# Reading a Binder Interface on a GNAT-Family Acetyltransferase

A phenylalanine stands exposed near the start of a helix on this target, an acetyltransferase (GNAT) family protein from Pseudonocardia. Around it lie a glycine-rich loop, a second glycine-rich turn and the edges of two strands. The binder is a 73-residue minibinder. Both the structures and the binding outcomes below were computed, the latter estimated from predicted interfaces; nothing here has been measured.

Target sequence: MTARPVLDPAGLDTPFADLWVAVIRAGGAVGFAPDAPEAEIRGLAARSLDEVRAGRLHMIALGGPEDLDGVVFLQPGGGPVVEHRATVLRLMVHPERQGRGLGRLLLAAAVDRARALGLTQLLLSARGGTGLPAFYRHLGWTEVGRFPRALRLGPADWRDEHWFQLDL

Starting binder sequence: DDLEEMLAFAKNSLKTAEAQKDPEMKKKAEKLKAKLEKAIANRDKGIPPKEYKEIEDVFMDLFFYGDFQNQLN

The predicted pose of the binder on its target:
């Protein structure tokens, strides 16, 4: 099973939206609070694939339209002074496919894709209180910023947002 | 230090292991939680580097076993 760049996301609209909804309902820290309306998740999923079609977002996937196991995206810098870098977005593994190291494969594929694109820097943000900041630090990413209480998951659930950098 | 982040992850992994009826994840998460609670209890004395490395190894083993999810924006 190999994570691969997806140049044409034809056939992935429904499977990707289904994947994202499943991940959020399983407690995933990927852009939404756990109780976010399904329509909002599906809306952003659709807009994300429109960005892939437009060439503004790079998609990497494990699996295909019949069996989408996981995804990750690279969002390149949007201007001339940031052409050297991208943000890693929406790394997620289907809850029923966990326990097989697929997240590691997806992250490695994102780094490989960034190098193939000639990028020299990656950024990502990690939700605090999840272990994600510790995980990326252990992998050699450098924490370059922390925004206290920048994420609200509910009335009494505020999380720091941790920003990490990897030089390629 | 990352002790509280790793402990939050261990506790959440136990909930996931019970919900998914995954005894291997439960075993890994219990091991990590026990090591972290001991280390946190002795934090003011300093954590020996070898002990911290062992905690990190168990943390990474569980993290890769359960796969991870990333948030952006």
């Amino acid at each position: 099973m190999t994570a691969r760049p997806v140049l044409d996301p034809a056939g992935l609209d429904t499977p990707f939206a289904d994947l994202w909804v499943a991940v959020i309902r399983a407690g995933g820290a990927v852009g939404f609070a756990p109780d976010a309306p399904e329509a909002e998740i599906r809306g952003l999923a659709a807009r994300s694939l429109d960005e892939v079609r437009a060439g503004r977002l790079h998609m990497i996937a494990l699996g295909g339209p019949e069996d989408l196991d996981g995804v990750v995206f690279l969002q390149p810098g949007g201007g001339p002074v940031v052409e050297h870098r991208a943000t890693v977005l929406r790394l997620m593994v289907h809850p029923e496919r966990q326990g097989r190291g697929l997240g590691r494969l997806l992250l490695a594929a994102a780094v490989d894709r960034a190098r193939a694109l000639g990028l020299t820097q990656l950024l990502l943000s990690a939700r605090g209180g999840t272990g994600l900041p510790a995980f990326y630090r252990h992998l050699g990413w450098t924490e370059v910023g922390r925004f206290p209480r920048a994420l609200r998951l509910g009335p009494a659930d505020w999380r720091d947002e941790h920003w990490f950098q990897l030089d390629l | 230090d990352d002790l509280e982040e790793m402990l939050a992850f261990a506790k959440n992994s136990l909930k996931t292991a019970e919900a998914q009826k995954d005894p291997e994840m439960k075993k890994k998460a219990e091991k990590l939680k026990a090591k972290l609670e001991k280390a946190i209890a002795n934090r003011d004395k300093g954590i020996p580097p070898k002990e911290y490395k062992e905690i990190e190894d168990v943390f990474m083993d569980l993290f890769f076993y359960g796969d991870f999810q990333n948030q952006l924006n």

The exposed residue is the target's Phe135. In the starting model, the binder's third helix set Phe59, Met60, Phe63 and Phe64 against it, and Phe68 joined them from the closing loop. Acidic binder residues sat around this patch: Asp2 paired with the target's Arg137, Glu5 reached the Gly129–Gly131 turn, and Asp67 reached the Gly99–Gly103 loop. Each mutant below was compared with the running best, which at first was this starting design.

## 1. Glu5→Phe + Leu72→Ile

Glu5, on the binder's first helix, packed against the target's Gly128, Gly129 and Pro133, and its side chain hydrogen-bonded to the backbone of Gly129, Thr130 and Gly131. Leu72, in the closing loop, packed on Leu89, Leu124 and Ser125, while its backbone hydrogen-bonded to Arg90.

The way I see it, Glu5→Phe + Leu72→Ile was a large predicted loss for binding, and the running best stayed. The model settled on no dependable pose, so new contacts cannot be read. A likely reason is that phenylalanine's side chain cannot make glutamate's hydrogen bonds, though the pair was never separated.

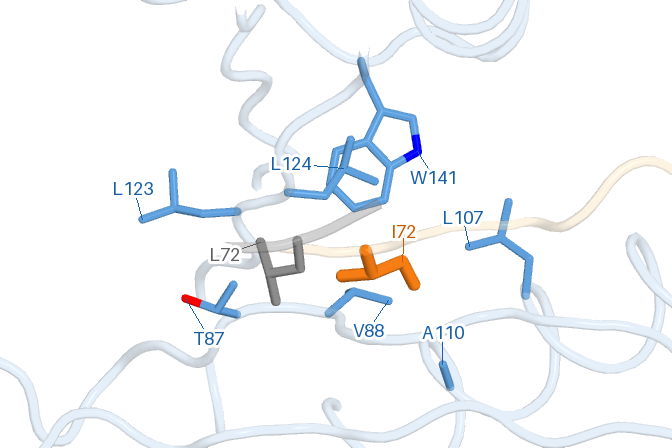
Leu72→Ile, laid onto the earlier design's pose, with target residues including Val88, Leu123 and Leu124. Here and below, any dashes link polar atoms that lie close in one sampled model; the text counts only contacts that most of the models share.

## 2. Phe59→Met + Gln71→Ile

Phe59, on the third helix, packed on the target's Gly131, Ala134 and Phe135. Gln71, in the closing loop, lay against Ala29 and Val30.

With Phe59→Met + Gln71→Ile, the binder was predicted to hold the target much less firmly, so the running best was unchanged. Again the interface could not be placed reliably. Methionine is greasy but not aromatic, which may have cost the contact with Phe135; the share owed to Gln71→Ile is unknown.

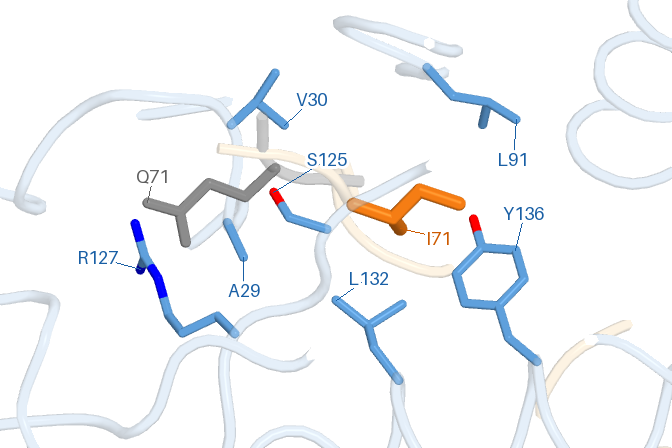
Gln71→Ile, laid onto the earlier design's pose, with target residues including Ala29, Val30 and Leu91.

## 3. Phe63→Tyr + Phe68→Met

Phe63, on the third helix, packed on the target's Leu132 and Phe135. Phe68, in the loop just after it, packed on Leu91, Gly103 and Phe135.

Swap in Phe63→Tyr + Phe68→Met and the binder ended up weaker by prediction, a plain step down; the running best stood. Tyr63 kept both old contacts and added Gly131, but Met68 only grazed Leu132. Nearby, the binder's Tyr65 lost its backbone hydrogen bond with Gly99. The likelier weak point is position 68, where an aromatic side chain gave way to a flexible one that lost its partners.

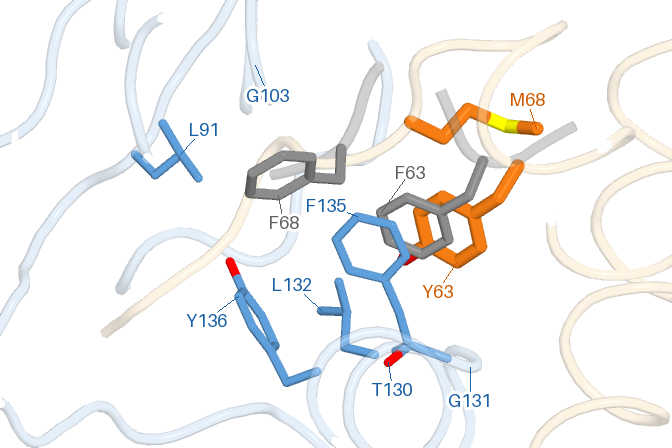
Phe63→Tyr and Phe68→Met, with target residues including Leu91, Gly103, Leu132 and Phe135.

## 4. Glu4→Asp + Leu72→Gln

Glu4, on the first helix, had no steady contact with the target. Leu72 packed on Leu89, Leu124 and Ser125, with its backbone hydrogen-bonded to Arg90.

Glu4→Asp + Leu72→Gln yielded a binder that, compared to the running best, was predicted to grip the target more firmly, by a plain margin. It became the new running best, and both changes were carried forward. Gln72 kept the old contacts, and its side chain added hydrogen bonds to the backbone of Val88 and Ser125. Asp4 still touched nothing steadily. The gain probably reflects the amide's ability to hydrogen-bond where leucine could not.

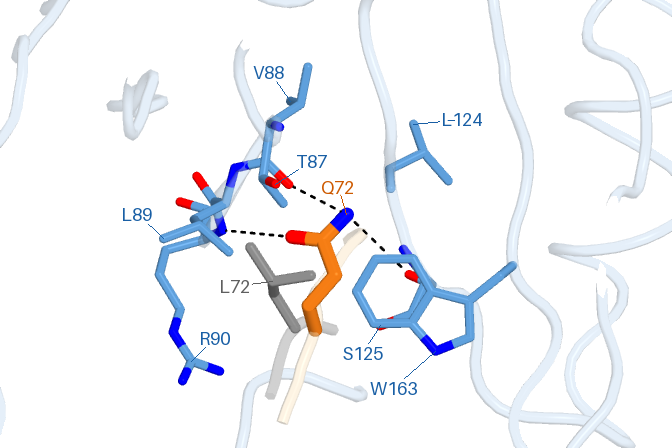
Leu72→Gln, with target residues including Val88, Leu89, Arg90 and Ser125.

## 5. Phe59→Met + Phe64→Val

Phe59 still packed on the target's Gly131, Ala134 and Phe135. Phe64, further along the same helix, packed on Arg104 and Phe135.

Here Phe59→Met + Phe64→Val lowered predicted binding by a large margin, and the running best stayed put. No trustworthy pose emerged. Two aromatic rings had been removed from around Phe135, and the smaller, non-aromatic replacements probably could not fill their places.

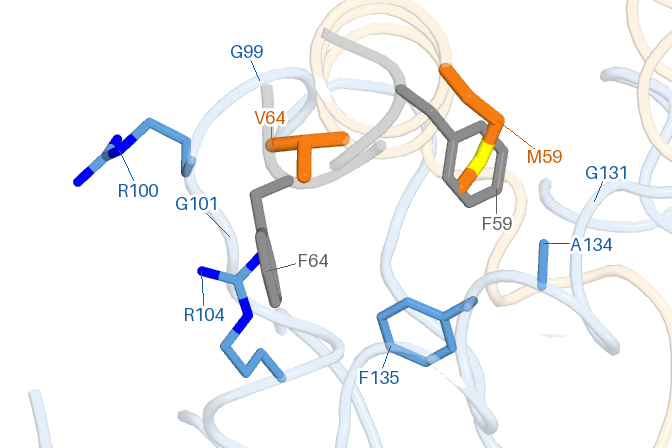
Phe64→Val and Phe59→Met, with target residues including Arg104, Ala134 and Phe135.

## 6. Val58→Met + Phe63→Leu

Val58, on the third helix, made no steady contact with the target. Phe63 packed on Leu132 and Phe135.

The way I see it, Val58→Met + Phe63→Leu was a large predicted loss for binding; the running best held. The modelled interface was too uncertain to interpret. Leucine is greasy but lacks the ring, a plausible cause, although Val58→Met may have contributed.

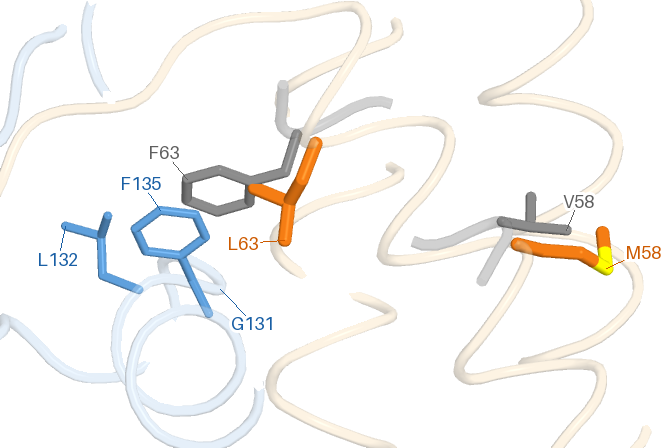
Phe63→Leu and Val58→Met, with target residues Gly131, Leu132 and Phe135.

## 7. Phe9→Val + Glu56→Ala

Phe9, on the first helix, only brushed the target's Thr130 and Gly131. Glu56, on the third helix, packed on His138.

With Phe9→Val + Glu56→Ala, the binder was predicted to hold the target far less firmly, and the running best was kept. Yet Val9 grazed the same two residues, and Ala56 still met His138. Elsewhere, Asp2 gained a hydrogen bond to His138, while Glu5 shifted toward Gly131 and Ala134 and lost its hydrogen bond to Gly129's backbone. These contacts do not explain so large a drop.

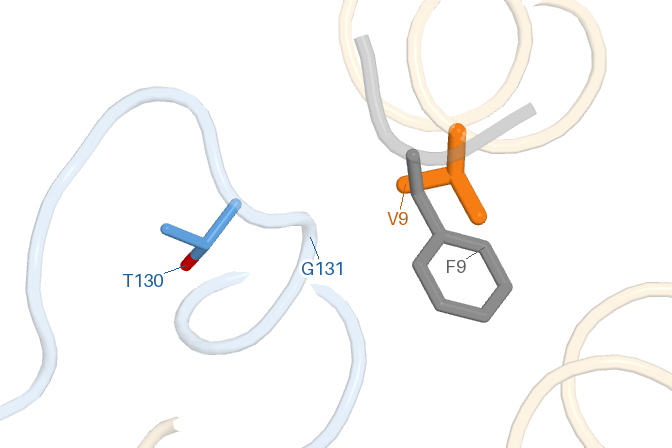
Phe9→Val, with target residues Thr130 and Gly131.

## 8. Phe63→Leu + Phe68→Met

Phe63 packed on the target's Leu132 and Phe135. Phe68 packed on Leu91, Gly103, Leu107 and Phe135.

Swap in Phe63→Leu + Phe68→Met and the binder ended up much weaker by prediction, leaving the running best in place. No pose could be relied on. Both changes removed an aromatic ring facing Phe135, which fits the drop but does not divide the blame.

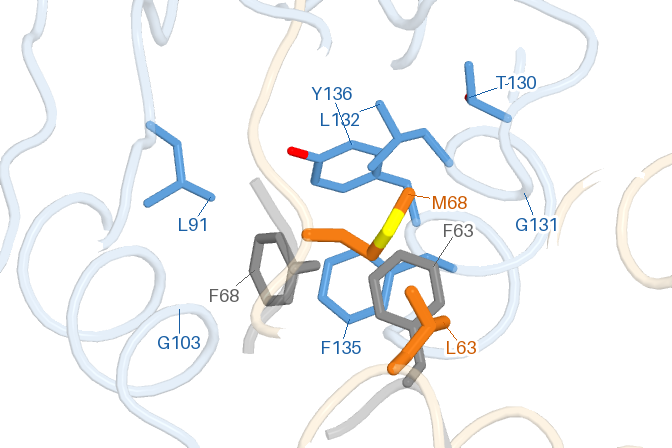
Phe68→Met and Phe63→Leu, with target residues including Leu91, Gly103, Leu132 and Phe135.

## 9. Phe9→Ser + Gln72→Met

Phe9 brushed the target's Thr130 and Gly131. Gln72 packed along Val88, Leu89, Leu124 and Ser125, with side-chain hydrogen bonds to the backbone of Val88 and Ser125 and a backbone hydrogen bond to Arg90.

Phe9→Ser + Gln72→Met yielded a binder that, compared to the running best, was predicted to grip the target less firmly, a plain loss; the running best remained. Ser9 still only brushed the turn. Met72 packed on Val88, Leu89, Leu91, Leu124 and Tyr136, but Gln72's hydrogen bonds were gone. Methionine cannot replace the amide's polar contacts, which may account for the loss.

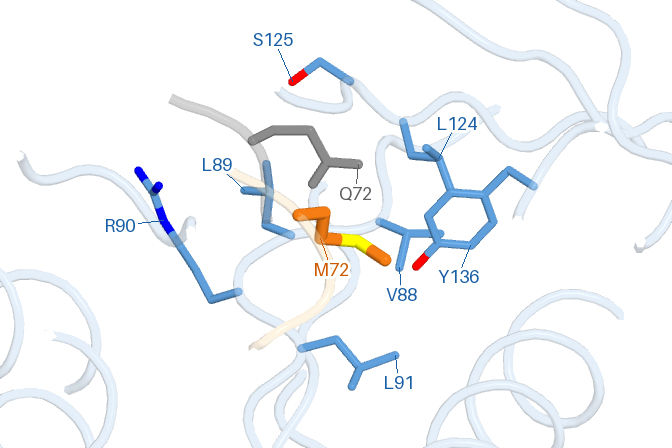
Gln72→Met, the old binder laid onto the new pose, with target residues including Val88, Leu91, Ser125 and Tyr136.

## 10. Asp2→Ser + Gln20→Glu

Asp2, in the loop before the first helix, packed on the target's Ala134 and Arg137 and formed a salt bridge with Arg137. Gln20, on the first helix, hydrogen-bonded to Gln98.

Here Asp2→Ser + Gln20→Glu lowered predicted binding by a large margin, and the running best was retained. The new contacts could not be assigned. Serine carries no charge, so it cannot form a salt bridge with Arg137; that is a reasonable suspect, but Gln20→Glu was not tested alone.

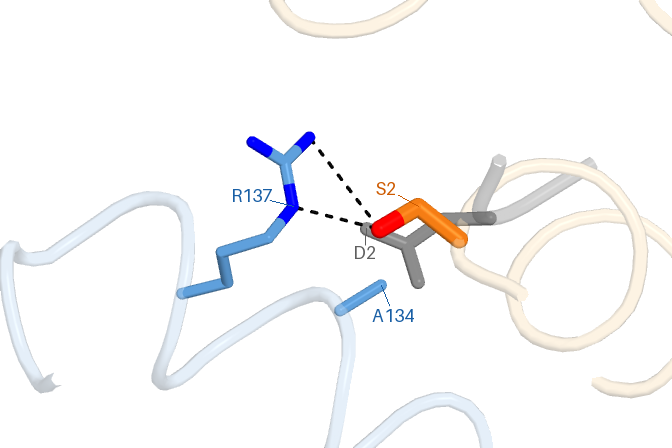
Asp2→Ser, with target residues Ala134 and Arg137.

## 11. Phe59→Met + Phe63→Tyr

Phe59 packed on the target's Gly131, Ala134 and Phe135; Phe63 packed on Leu132 and Phe135.

The way I see it, Phe59→Met + Phe63→Tyr was a large predicted loss for binding, so the running best continued. The model gave no pose firm enough to describe. Tyrosine keeps the ring at 63, so the lost ring at 59 is the likelier problem, though this remains an inference.

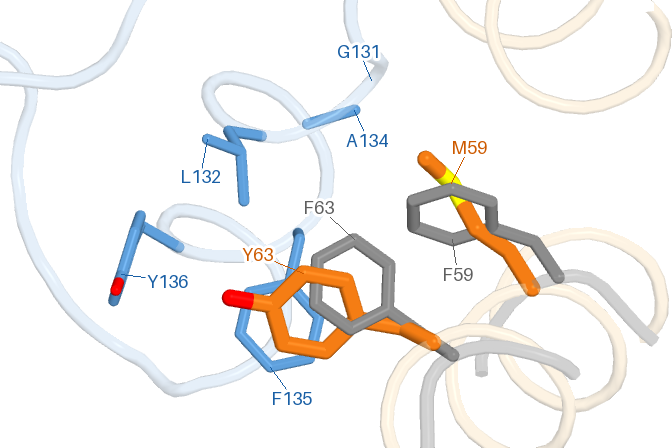
Phe59→Met and Phe63→Tyr, with target residues including Leu132, Ala134 and Phe135.

## 12. Asp67→Met + Gln71→Leu

Asp67, in the loop after the third helix, packed on the target's Val93, Gln98, Gly101 and Leu102, and its side chain hydrogen-bonded to the backbone from Gly99 through Gly103. Gln71 packed on Ala29 and Val30.

With Asp67→Met + Gln71→Leu, the binder was predicted to hold the target less firmly, a plain loss, and the running best stayed. Met67 had no steady contact. Leu71 moved to Leu91, Phe135 and Tyr136, with backbone hydrogen bonds to Leu91 and Tyr136. Those gains apparently did not make up for Asp67's hydrogen bonds, which methionine cannot form.

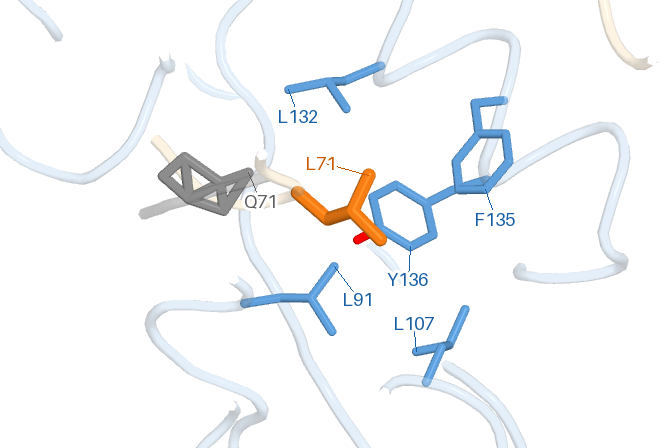
Gln71→Leu, the old binder laid onto the new pose, with target residues including Leu91, Phe135 and Tyr136.

## 13. Phe9→Gly + Asn12→Leu

Phe9 brushed the target's Thr130 and Gly131. Asn12, one turn further along the first helix, only grazed Gly129.

Swap in Phe9→Gly + Asn12→Leu and the binder ended up much stronger by prediction. It became the new running best, with both changes carried forward. Leu12 now packed on Thr130, while Gly9 still only brushed the turn. Glu5 shifted toward Gly131 and Ala134, and Gly66's backbone gained a hydrogen bond to Gln98. Greasy Leu12 may have helped by packing where polar Asn12 had not, but the contacts do not fully explain the size of the gain.

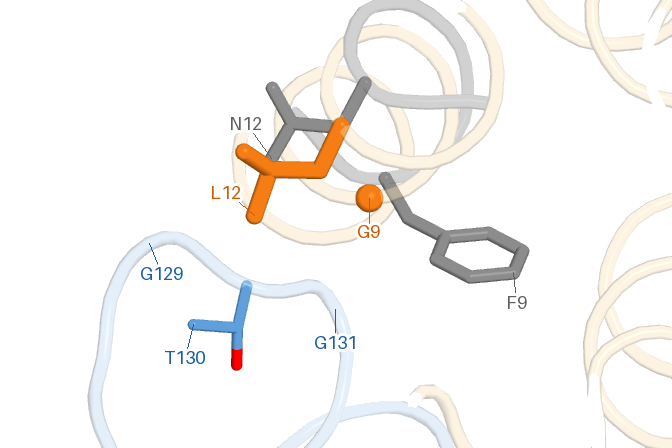
Phe9→Gly and Asn12→Leu, with target residues Gly129, Thr130 and Gly131.

## 14. Asp2→Trp + Met60→Leu

Asp2 packed on the target's Ala134 and formed its salt bridge with Arg137. Met60, on the third helix, packed on Phe135, His138 and Leu139.

Asp2→Trp + Met60→Leu yielded a binder that, compared to the running best, was predicted to grip the target far less firmly; the running best was kept. No dependable pose was found. Tryptophan is uncharged and cannot keep the salt bridge, the likelier cause, since Met60→Leu is a milder change.

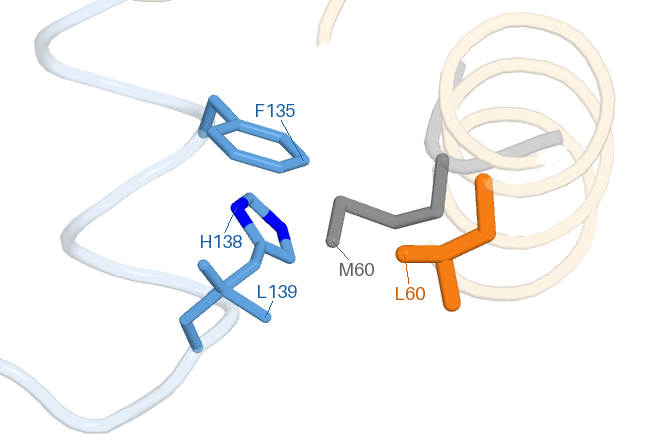
Met60→Leu, laid onto the earlier design's pose, with target residues Phe135, His138 and Leu139.

## 15. Met60→Lys + Gln72→Tyr

Met60 packed on the target's Phe135, His138 and Leu139. In this running best, Gln72 lay loosely over a wide strip that included Ala29, Val88, Arg90 and Ser125.

Here Met60→Lys + Gln72→Tyr lowered predicted binding by a plain margin, and the running best stood. Lys60 gained a hydrogen bond to His138's backbone but lost Phe135, and Tyr72 grazed only Ala29, Val30, Gly31 and Ser125. A charged side chain probably suits the greasy surface near Phe135 less well than methionine.

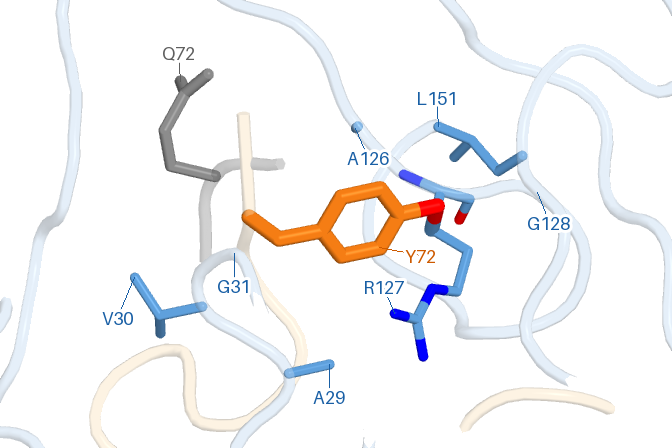
Gln72→Tyr, with target residues including Ala29, Val30, Gly31 and Leu151.

## The overall best

The mutant from section 13 finished as the best design. It differs from the start by Glu4→Asp, Phe9→Gly, Asn12→Leu and Leu72→Gln, and its predicted improvement over the start was large.

Final binder sequence: DDLDEMLAGAKLSLKTAEAQKDPEMKKKAEKLKAKLEKAIANRDKGIPPKEYKEIEDVFMDLFFYGDFQNQQN

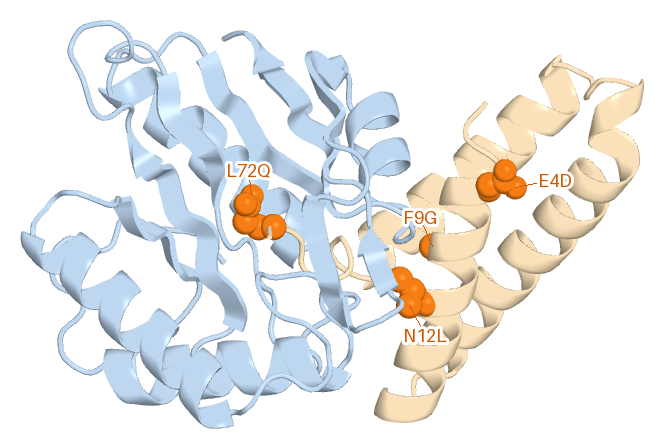
The whole final complex, with the target in pale blue, the binder in pale orange, and the side chains that differ from the start as orange spheres.

## What this target wants from a binder

The predictions favor an aromatic cluster around the target's Phe135. Binder positions 59, 63, 64 and 68 all held phenylalanine in the best design, and every mutant that replaced one was predicted to be worse. Most of these changes came in pairs, so their separate costs are unknown. Tyrosine at 63 kept its contacts in one model, but was never tried alone. At 60, methionine outlasted leucine and lysine, each also tested with a partner.

Around that cluster, the predictions favor acidic side chains: Asp2 facing Arg137, Glu5 at the Gly129–Gly131 turn, and Asp67 at the Gly99–Gly103 loop. Uncharged replacements are best avoided there, since all those tried sat in losing pairs.

On the first helix, leucine at 12 beside Thr130 looks favorable, together with glycine at 9. That pair was never split, and valine and serine at 9 both appeared in losing pairs. At 72, glutamine is the side chain to keep: isoleucine, methionine and tyrosine all came in losing pairs, and leucine gave way to glutamine in a winning one. Its contacts loosened in the later model, however, so the hydrogen-bonding explanation remains tentative. At 71, greasy isoleucine and leucine did no better than glutamine, again only in combination.